# Reading a minibinder interface, edit by edit

The starting design is a 67-residue minibinder with three helices. Its target is the UPF0201 protein E6H16_10475 from a Candidatus Bathyarchaeota archaeon.

Target: MTDSGSDNILVEAVVEVRPSEDIEKVKTALSKVITGPIDIVETGQNRFNLRMRSNQRSSLDKLKMIIQRDRIRTAARAVLNRHIEGETLEVYLNKQVAYAGHVSFSQPEGESPLGPIRLVIRSSNLNNVVNWLTSGS

Starting design: MSPEERFKRIYRKVLTSGNVSDDEFDEAVEEFEREAREGDPERIRRVWRELAKEAYELLERRRRRRR

Here is the predicted structure of the unmutated complex.
Amino acid sequence: MTDSGSDNILVEAVVEVRPSEDIEKVKTALSKVITGPIDIVETGQNRFNLRMRSNQRSSLDKLKMIIQRDRIRTAARAVLNRHIEGETLEVYLNKQVAYAGHVSFSQPEGESPLGPIRLVIRSSNLNNVVNWLTSGS
Amino acid sequence: MSPEERFKRIYRKVLTSGNVSDDEFDEAVEEFEREAREGDPERIRRVWRELAKEAYELLERRRRRRR
């Protein structure tokens, strides 16, 4: 089993901080599912995105743990596989659920006025990444 | 309405309309988890799993309509 990041993975997670939100709570939500340094990127007047980028598969360790702990591997695998296009996998997570330490897959828009966490994974072998994320025990 | 029923209702509202404040959602989670912890802590995982599967099913239905 190889999990050293030798598969040339790129992970990016982005989440908006709406004016009504506490930036520290949004940072916490992102940190519950992804590991890595978080950049604050201004997108407009008093509007910000939090962005994490990593070239390590281990940045997804927390996401893998939640999927296993909550026993949602089959649903997660189905969602992840269906959102692979070429070498890019793009999915969205509810940020309010993430703050609670859980995972709920969502549409890119139209569900929450607070906006989702956008997770993009690029790899030449996304099938291997998805299998790893949704593997047992 | 029990804390579990209220939490499920609020969670489902987030899935459909999203007009739920952070405080409202967090309070619903806290109340449900506090009650469940006093009784059967495994109930917390079961309810979250149930709701996660509902979210998946809703996402799947929306994907089919868009195609």

Every structure and binding effect here is predicted by computer, and none is measured in a laboratory. Edits always refer to the binder. Residues numbered above 67 belong to the target, and its lower-numbered residues are labelled as such.

The binder's first two helices meet the target around Q96 to A100. Its third helix reaches from R69 and R71, past A75 and V79, to R82, and also touches the loop from H102 to E111. Each trial changes the best design so far and is compared with it.

## Trial 1: V14L, V29L, L59Y

V14 grazes the target near Q96, V29 rests on A100, and L59 lies against V79 and F105 to Q107.

The variant comes out behind in the prediction and is dropped. Y59 keeps the leucine's contacts and adds a hydrogen bond to H83, while L14 meets Q96 and L29 stays on A100. However, Y11 loses its hydrogen bond to S104, and F25 leaves Q96 and V97. These indirect losses may outweigh the additions.

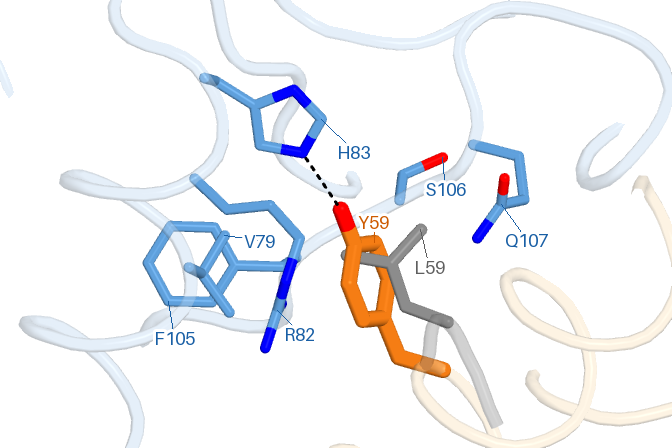
L59Y near target V79, H83 and F105, with the old side chain gray, the new one orange and target residues blue. The close-ups each come from a single predicted structure, whose polar contacts are dashed; a bond that most other predictions lack is treated as absent in the text.

## Trial 2: Y11L, L15R, E60Q

Y11 sits on V97 and hydrogen-bonds to S104, L15 brushes S104 and E111, and E60 forms a salt bridge with R82.

Predicted binding is far weaker, and the edits are discarded. The variant cannot be placed reliably on the target, so its contacts are unknown. Removing both an aromatic ring and a charge pair is a plausible cause.

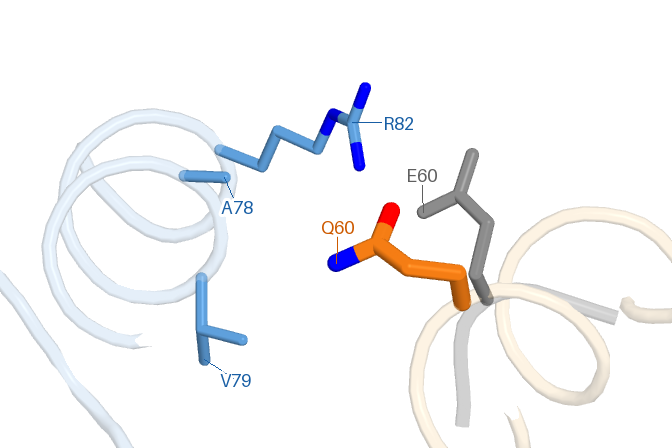
E60Q laid onto the earlier design's pose, beside target A78, V79 and R82.

## Trial 3: L15V, D22W

L15 is at the fringe of the interface. D22 hydrogen-bonds to Q96 but sits near target E21, another negative charge.

The result is a predicted gain, and both edits carry forward. W22 hydrogen-bonds to target E21 and spreads across target K25, K95, Q96, Y99 and L114. V15 stays marginal, and V14 gains a backbone hydrogen bond to N94. The likeliest explanation is that a broad ring covers more surface and removes the repulsion, though neither edit is tested alone.

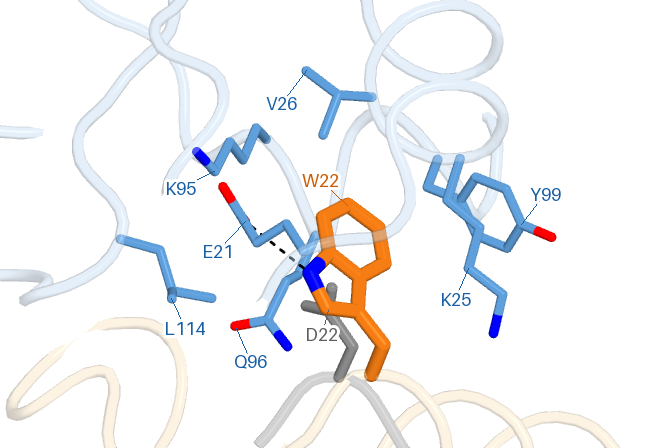
D22W among target E21, K25, K95, Q96, Y99 and L114.

## Trial 4: V20T, S21N, W22Y

V20 makes a backbone hydrogen bond to Q96, which binder S21 only skims. W22 covers the patch around Y99.

This combination falls behind in the prediction and is not kept. Y22 retains the tryptophan's contacts except K95, N21 remains peripheral, and T20 loses the bond to Q96. A polar side chain at 20 may shift the loop, so the smaller ring need not be the cause.

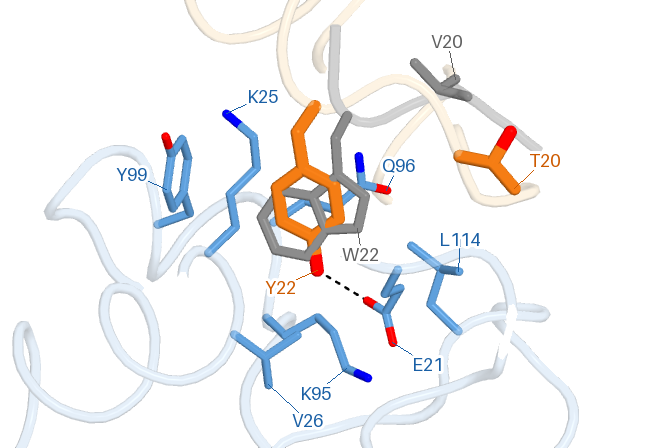
W22Y and V20T near target E21, K95, Q96, Y99 and L114.

## Trial 5: N19M, F25Q, D26F

N19 brushes P113, and F25 lies on Q96 and V97. D26 touches Y99 and pairs with target K25.

A large predicted loss rules the variant out. Q25 hydrogen-bonds to the Q96 backbone but leaves V97. F26 stays on Y99 without the salt bridge, and M19 finds no lasting partner. A polar amide is probably a poor substitute for a ring against the nonpolar V97.

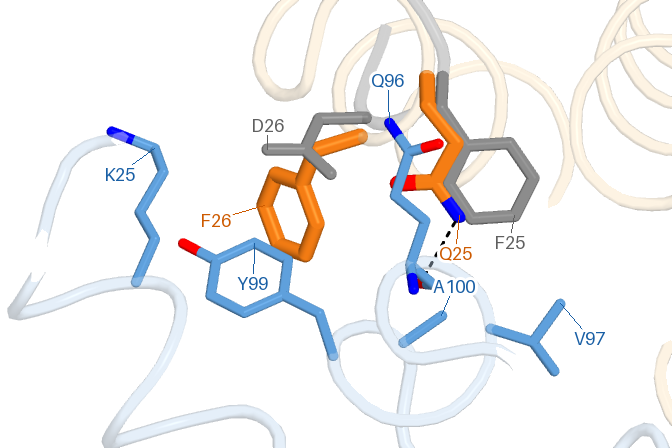
F25Q and D26F beside target K25, Q96, V97 and Y99.

## Trial 6: E30K, L59Y, R66S

E30 has no regular partner on the target, L59 now touches F105 and Q107, and R66 grazes Q107.

Predicted binding is stronger, making this the best design so far. Y59 adds V79, S106 and a hydrogen bond to H83, while K30 and S66 stay clear. Tyrosine seems suited here, with a ring for nonpolar neighbours and a hydroxyl for histidine. Yet L59Y also appears in the loss of trial 1, so the accompanying edits or the background matter.

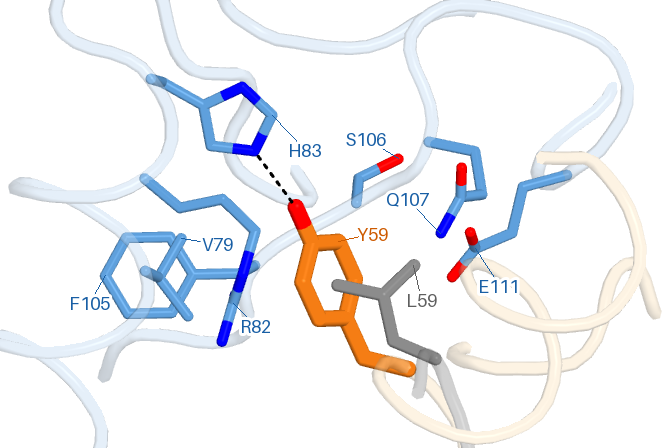
L59Y with target V79, H83, F105, S106 and Q107.

## Trial 7: V14L, V29L, R63E

V14 bonds to N94 through the backbone, V29 now makes no consistent contact, and R63 lies against the similarly charged R82.

The prediction is about level, so nothing is adopted. E63 forms a salt bridge with R82 and a hydrogen bond to H83. L14 meets N94 and Q96, and L29 reaches A100. As in trial 1, F25 leaves V97, so the two leucines may offset a helpful charge reversal.

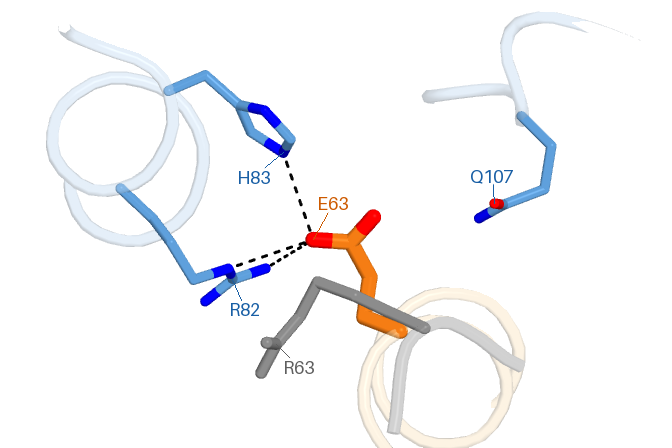
R63E near target R82, H83 and Q107.

## Trial 8: V20I, R49E, Y59H

V20 holds its backbone bond to Q96, R49 rests on R71, and Y59 spans V79, H83 and F105 to Q107.

Predicted binding is essentially unchanged, and the edits are left behind. I20 keeps the bond, E49 touches D70 and R71, and H59 merely skims Q107. Relieving the positive charge near R71, which regains a salt bridge with binder E42, may compensate for the tyrosine's lost contacts.

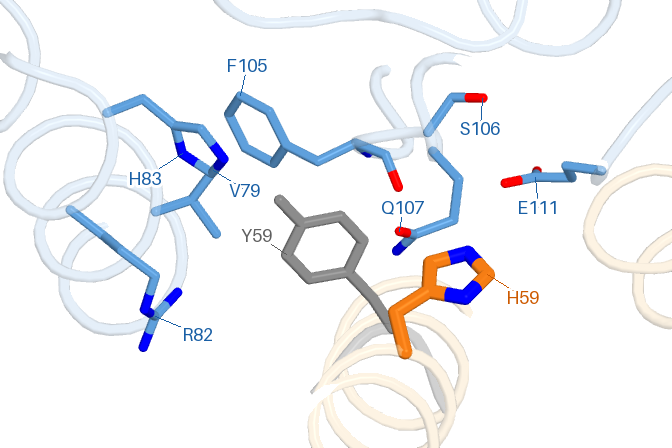
Y59H near target V79, H83, F105 and Q107.

## Trial 9: S17A, A55M

S17 leans on E111, and A55 just reaches S104.

The pair brings a predicted loss and is set aside. A17 adds a hydrogen bond between its backbone and that of E111, while M55 gains nothing at S104. F25 slips off A100. Methionine may be too bulky here, but the contacts give no clear explanation.

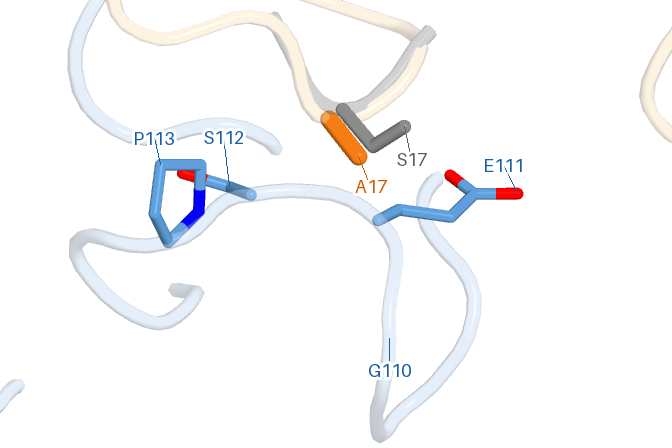
S17A beside target G110, E111, S112 and P113.

## Trial 10: S21Q, F25L, E60F

Binder S21 skims Q96, F25 covers Q96, V97 and A100, and E60 pairs with R82.

The variant comes out far behind in the prediction and is rejected. Q21 stays marginal, and L25 misses A100. F60 touches A78, V79 and R82 but cannot form a salt bridge. This echoes trials 2 and 5, suggesting that the acid at 60, the ring at 25, or both are hard to replace.

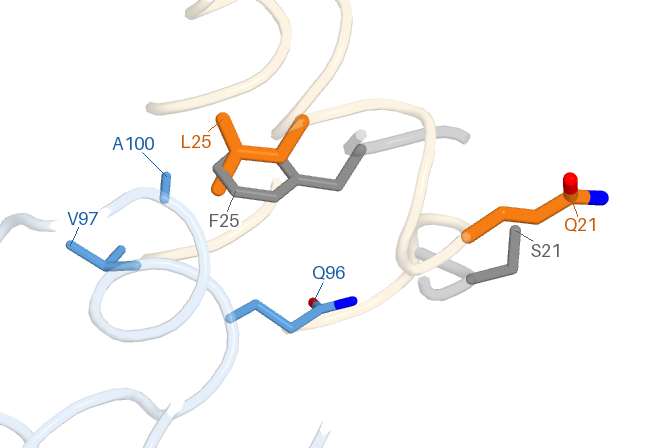
F25L and S21Q near target Q96, V97 and A100.

## Trial 11: W22L, R62Y

W22 fills the patch around Y99 and hydrogen-bonds to target E21. R62 forms a salt bridge with E111.

The prediction shows no real difference, so the best design so far stands. L22 contacts target K25, V26, K95, Q96 and Y99, and Y62 rests on Q107. Both polar links disappear, which suggests that nonpolar coverage matters more at 22 than the hydrogen bond.

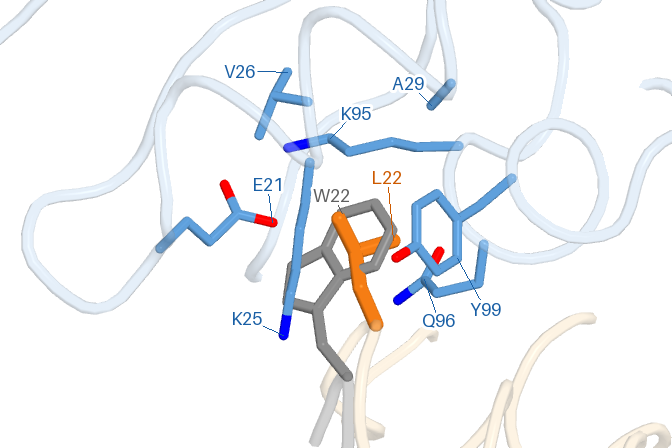
W22L among target K25, V26, K95, Q96 and Y99.

## Trial 12: Y11V, Y56H, R62L

Y11 sits on V97, Y56 lies across A75 and V79, and R62 pairs with E111.

Predicted binding is much weaker, and none of the edits stays. V11 and L62 lose steady contact, H56 keeps only A75, and F25 leaves V97. The shorter side chains probably cannot reach their former partners, though their separate costs are unknown.

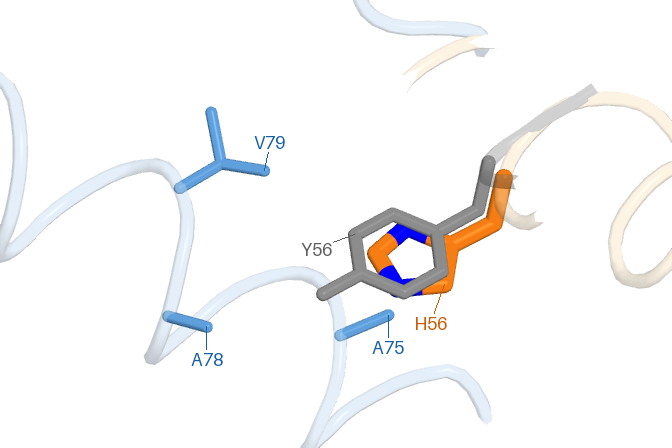
Y56H beside target A75, A78 and V79.

## Trial 13: W48H, Y59H, R63W

W48 covers A100 and H102, Y59 bonds to H83 amid its nonpolar contacts, and R63 abuts R82.

The predicted loss is large, and the variant is dropped. H48 hydrogen-bonds to H102 but leaves A100, H59 keeps only V79 and F105, and W63 lies on R82. Since Y59H is tolerated in trial 8, suspicion falls partly on the smaller ring at 48 or the bulk at 63.

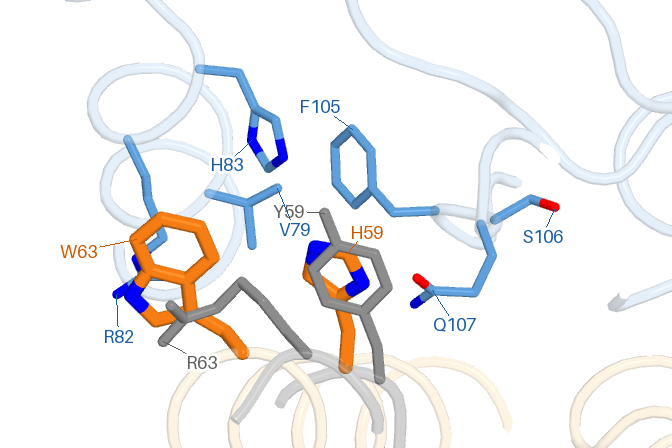
Y59H and R63W near target V79, R82, H83 and F105.

## Trial 14: N19D, E60D, R62K

N19 grazes P113, while E60 and R62 form salt bridges with R82 and E111 respectively.

Predicted binding is weaker, so the edits go no further. Both bridges survive and D19 remains peripheral, although K62 fits less closely against E111. The contacts explain little, but side-chain length and shape may matter as well as charge.

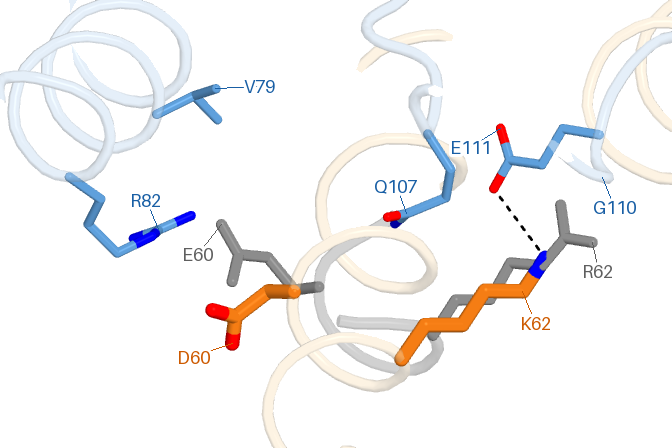
R62K and E60D near target R82, Q107 and E111.

## Trial 15: R45K, A55S, R63E

R45 now has no lasting contact, A55 brushes S104, and R63 still sits against R82.

The variant comes out ahead in the prediction and becomes the best design so far. S55 hydrogen-bonds to S104, E63 engages R82 and H83, and K45 stays clear. Turning repulsion into attraction probably helps, but R63E gives no net gain in trial 7, so the serine or the absence of that trial's leucines may also count.

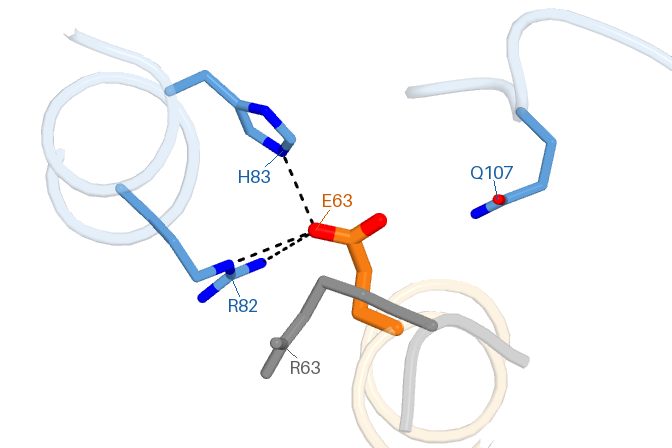
R63E with target R82, H83 and Q107.

## Trial 16: Y11K, R62M, E63K

Y11 rests on V97, R62 touches Q107 and pairs with E111, and E63 links to R82 and H83.

A large predicted loss follows, and the edits are discarded. K11 makes no stable contact, M62 touches E111 without a charge, and K63 only grazes R82. Losing a ring contact and two salt bridges, while placing a positive charge beside R82, likely explains the drop.

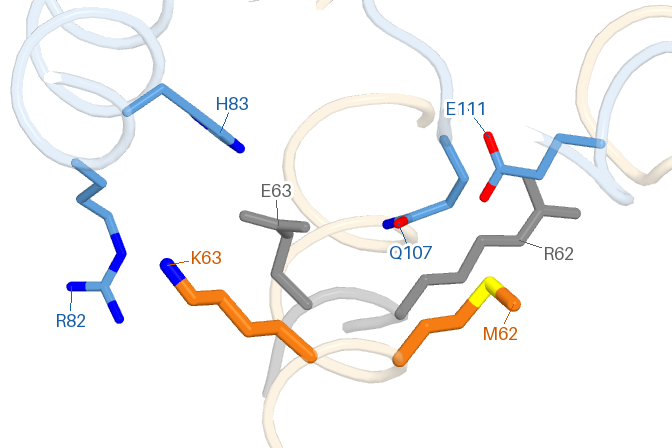
R62M and E63K near target R82, H83 and E111.

## Trial 17: Y11V, R49I, E63W

Y11 touches V97, and E63 holds R82 and H83. R49 hydrogen-bonds to the R69 backbone and lies on D70 and R71.

This set finishes behind in the prediction and is not retained. V11 loses contact, W63 keeps neither polar link, and I49 stays on D70 and R71 without the hydrogen bond. Positions 11 and 63 are the likelier causes, since replacing R49 is tolerated in trial 8.

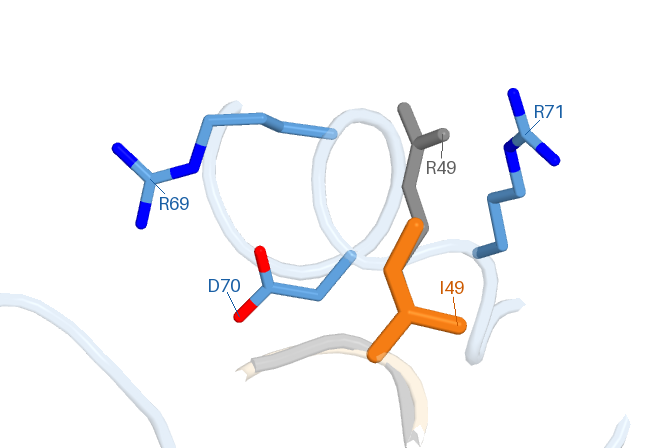
R49I beside target R69, D70 and R71.

## Trial 18: T16R, R49P

T16 skims E111. R49 bonds to the R69 backbone, with its charge close to that of R71.

Predicted binding holds about steady, and the edits are not adopted. R16 remains marginal, and P49 still touches D70 and R71. The lost hydrogen bond may be balanced by the loss of repulsion.

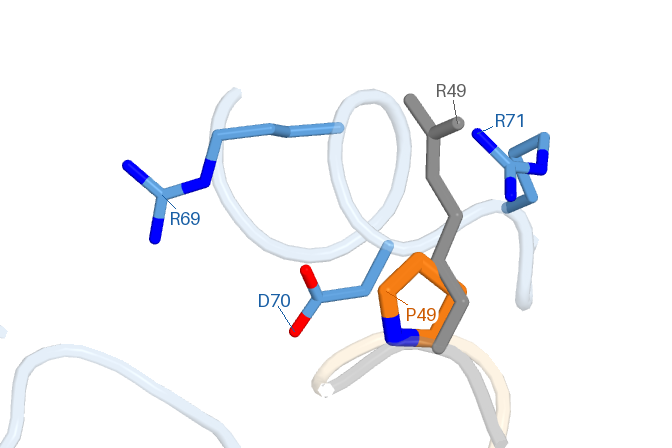
R49P beside target R69, D70 and R71.

## The final design

The best design overall comes from trial 15 and carries L15V, D22W, E30K, R45K, A55S, L59Y, R63E and R66S. It comes out far ahead of the start in the prediction, with a confidently modelled interface.

Final design: MSPEERFKRIYRKVVTSGNVSWDEFDEAVKEFEREAREGDPERIKRVWRELAKESYELYERRERRSR

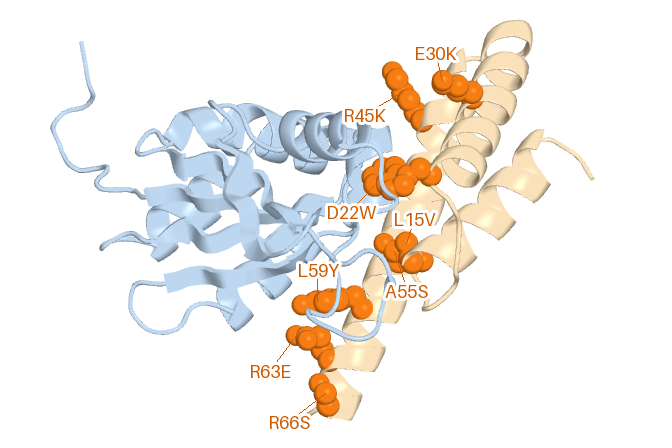
The final complex, with the target pale blue, the binder pale orange and side chains that differ from the start as orange spheres.

## What this target wants from a binder

Because edits always come in groups, the preference at each position is an inference. The predictions favor aromatic side chains on the target's nonpolar patches: Y11 on V97, F25 across Q96, V97 and A100, W48 on A100 and H102, and Y56 on A75 and V79. Position 22 suits a sizeable hydrophobic residue, either tryptophan or leucine. Tyrosine at 59 combines contact with V79 and F105 and a hydrogen bond to H83.

Among polar contacts, the predictions favor glutamates at 60 and 63 facing R82, and a small serine at 55 for S104. Arginine at 62 complements E111, although tyrosine is tolerated in one combination. Valine or isoleucine at 20 preserves the backbone bond to Q96, and position 49 appears permissive.

The predictions argue against replacing Y11, F25 or E60, since every trial that does so falls behind. They also discourage shrinking the rings at 48 and 56, and placing a negative charge at 22 or a positive one at 63, where each faces a like charge on the target.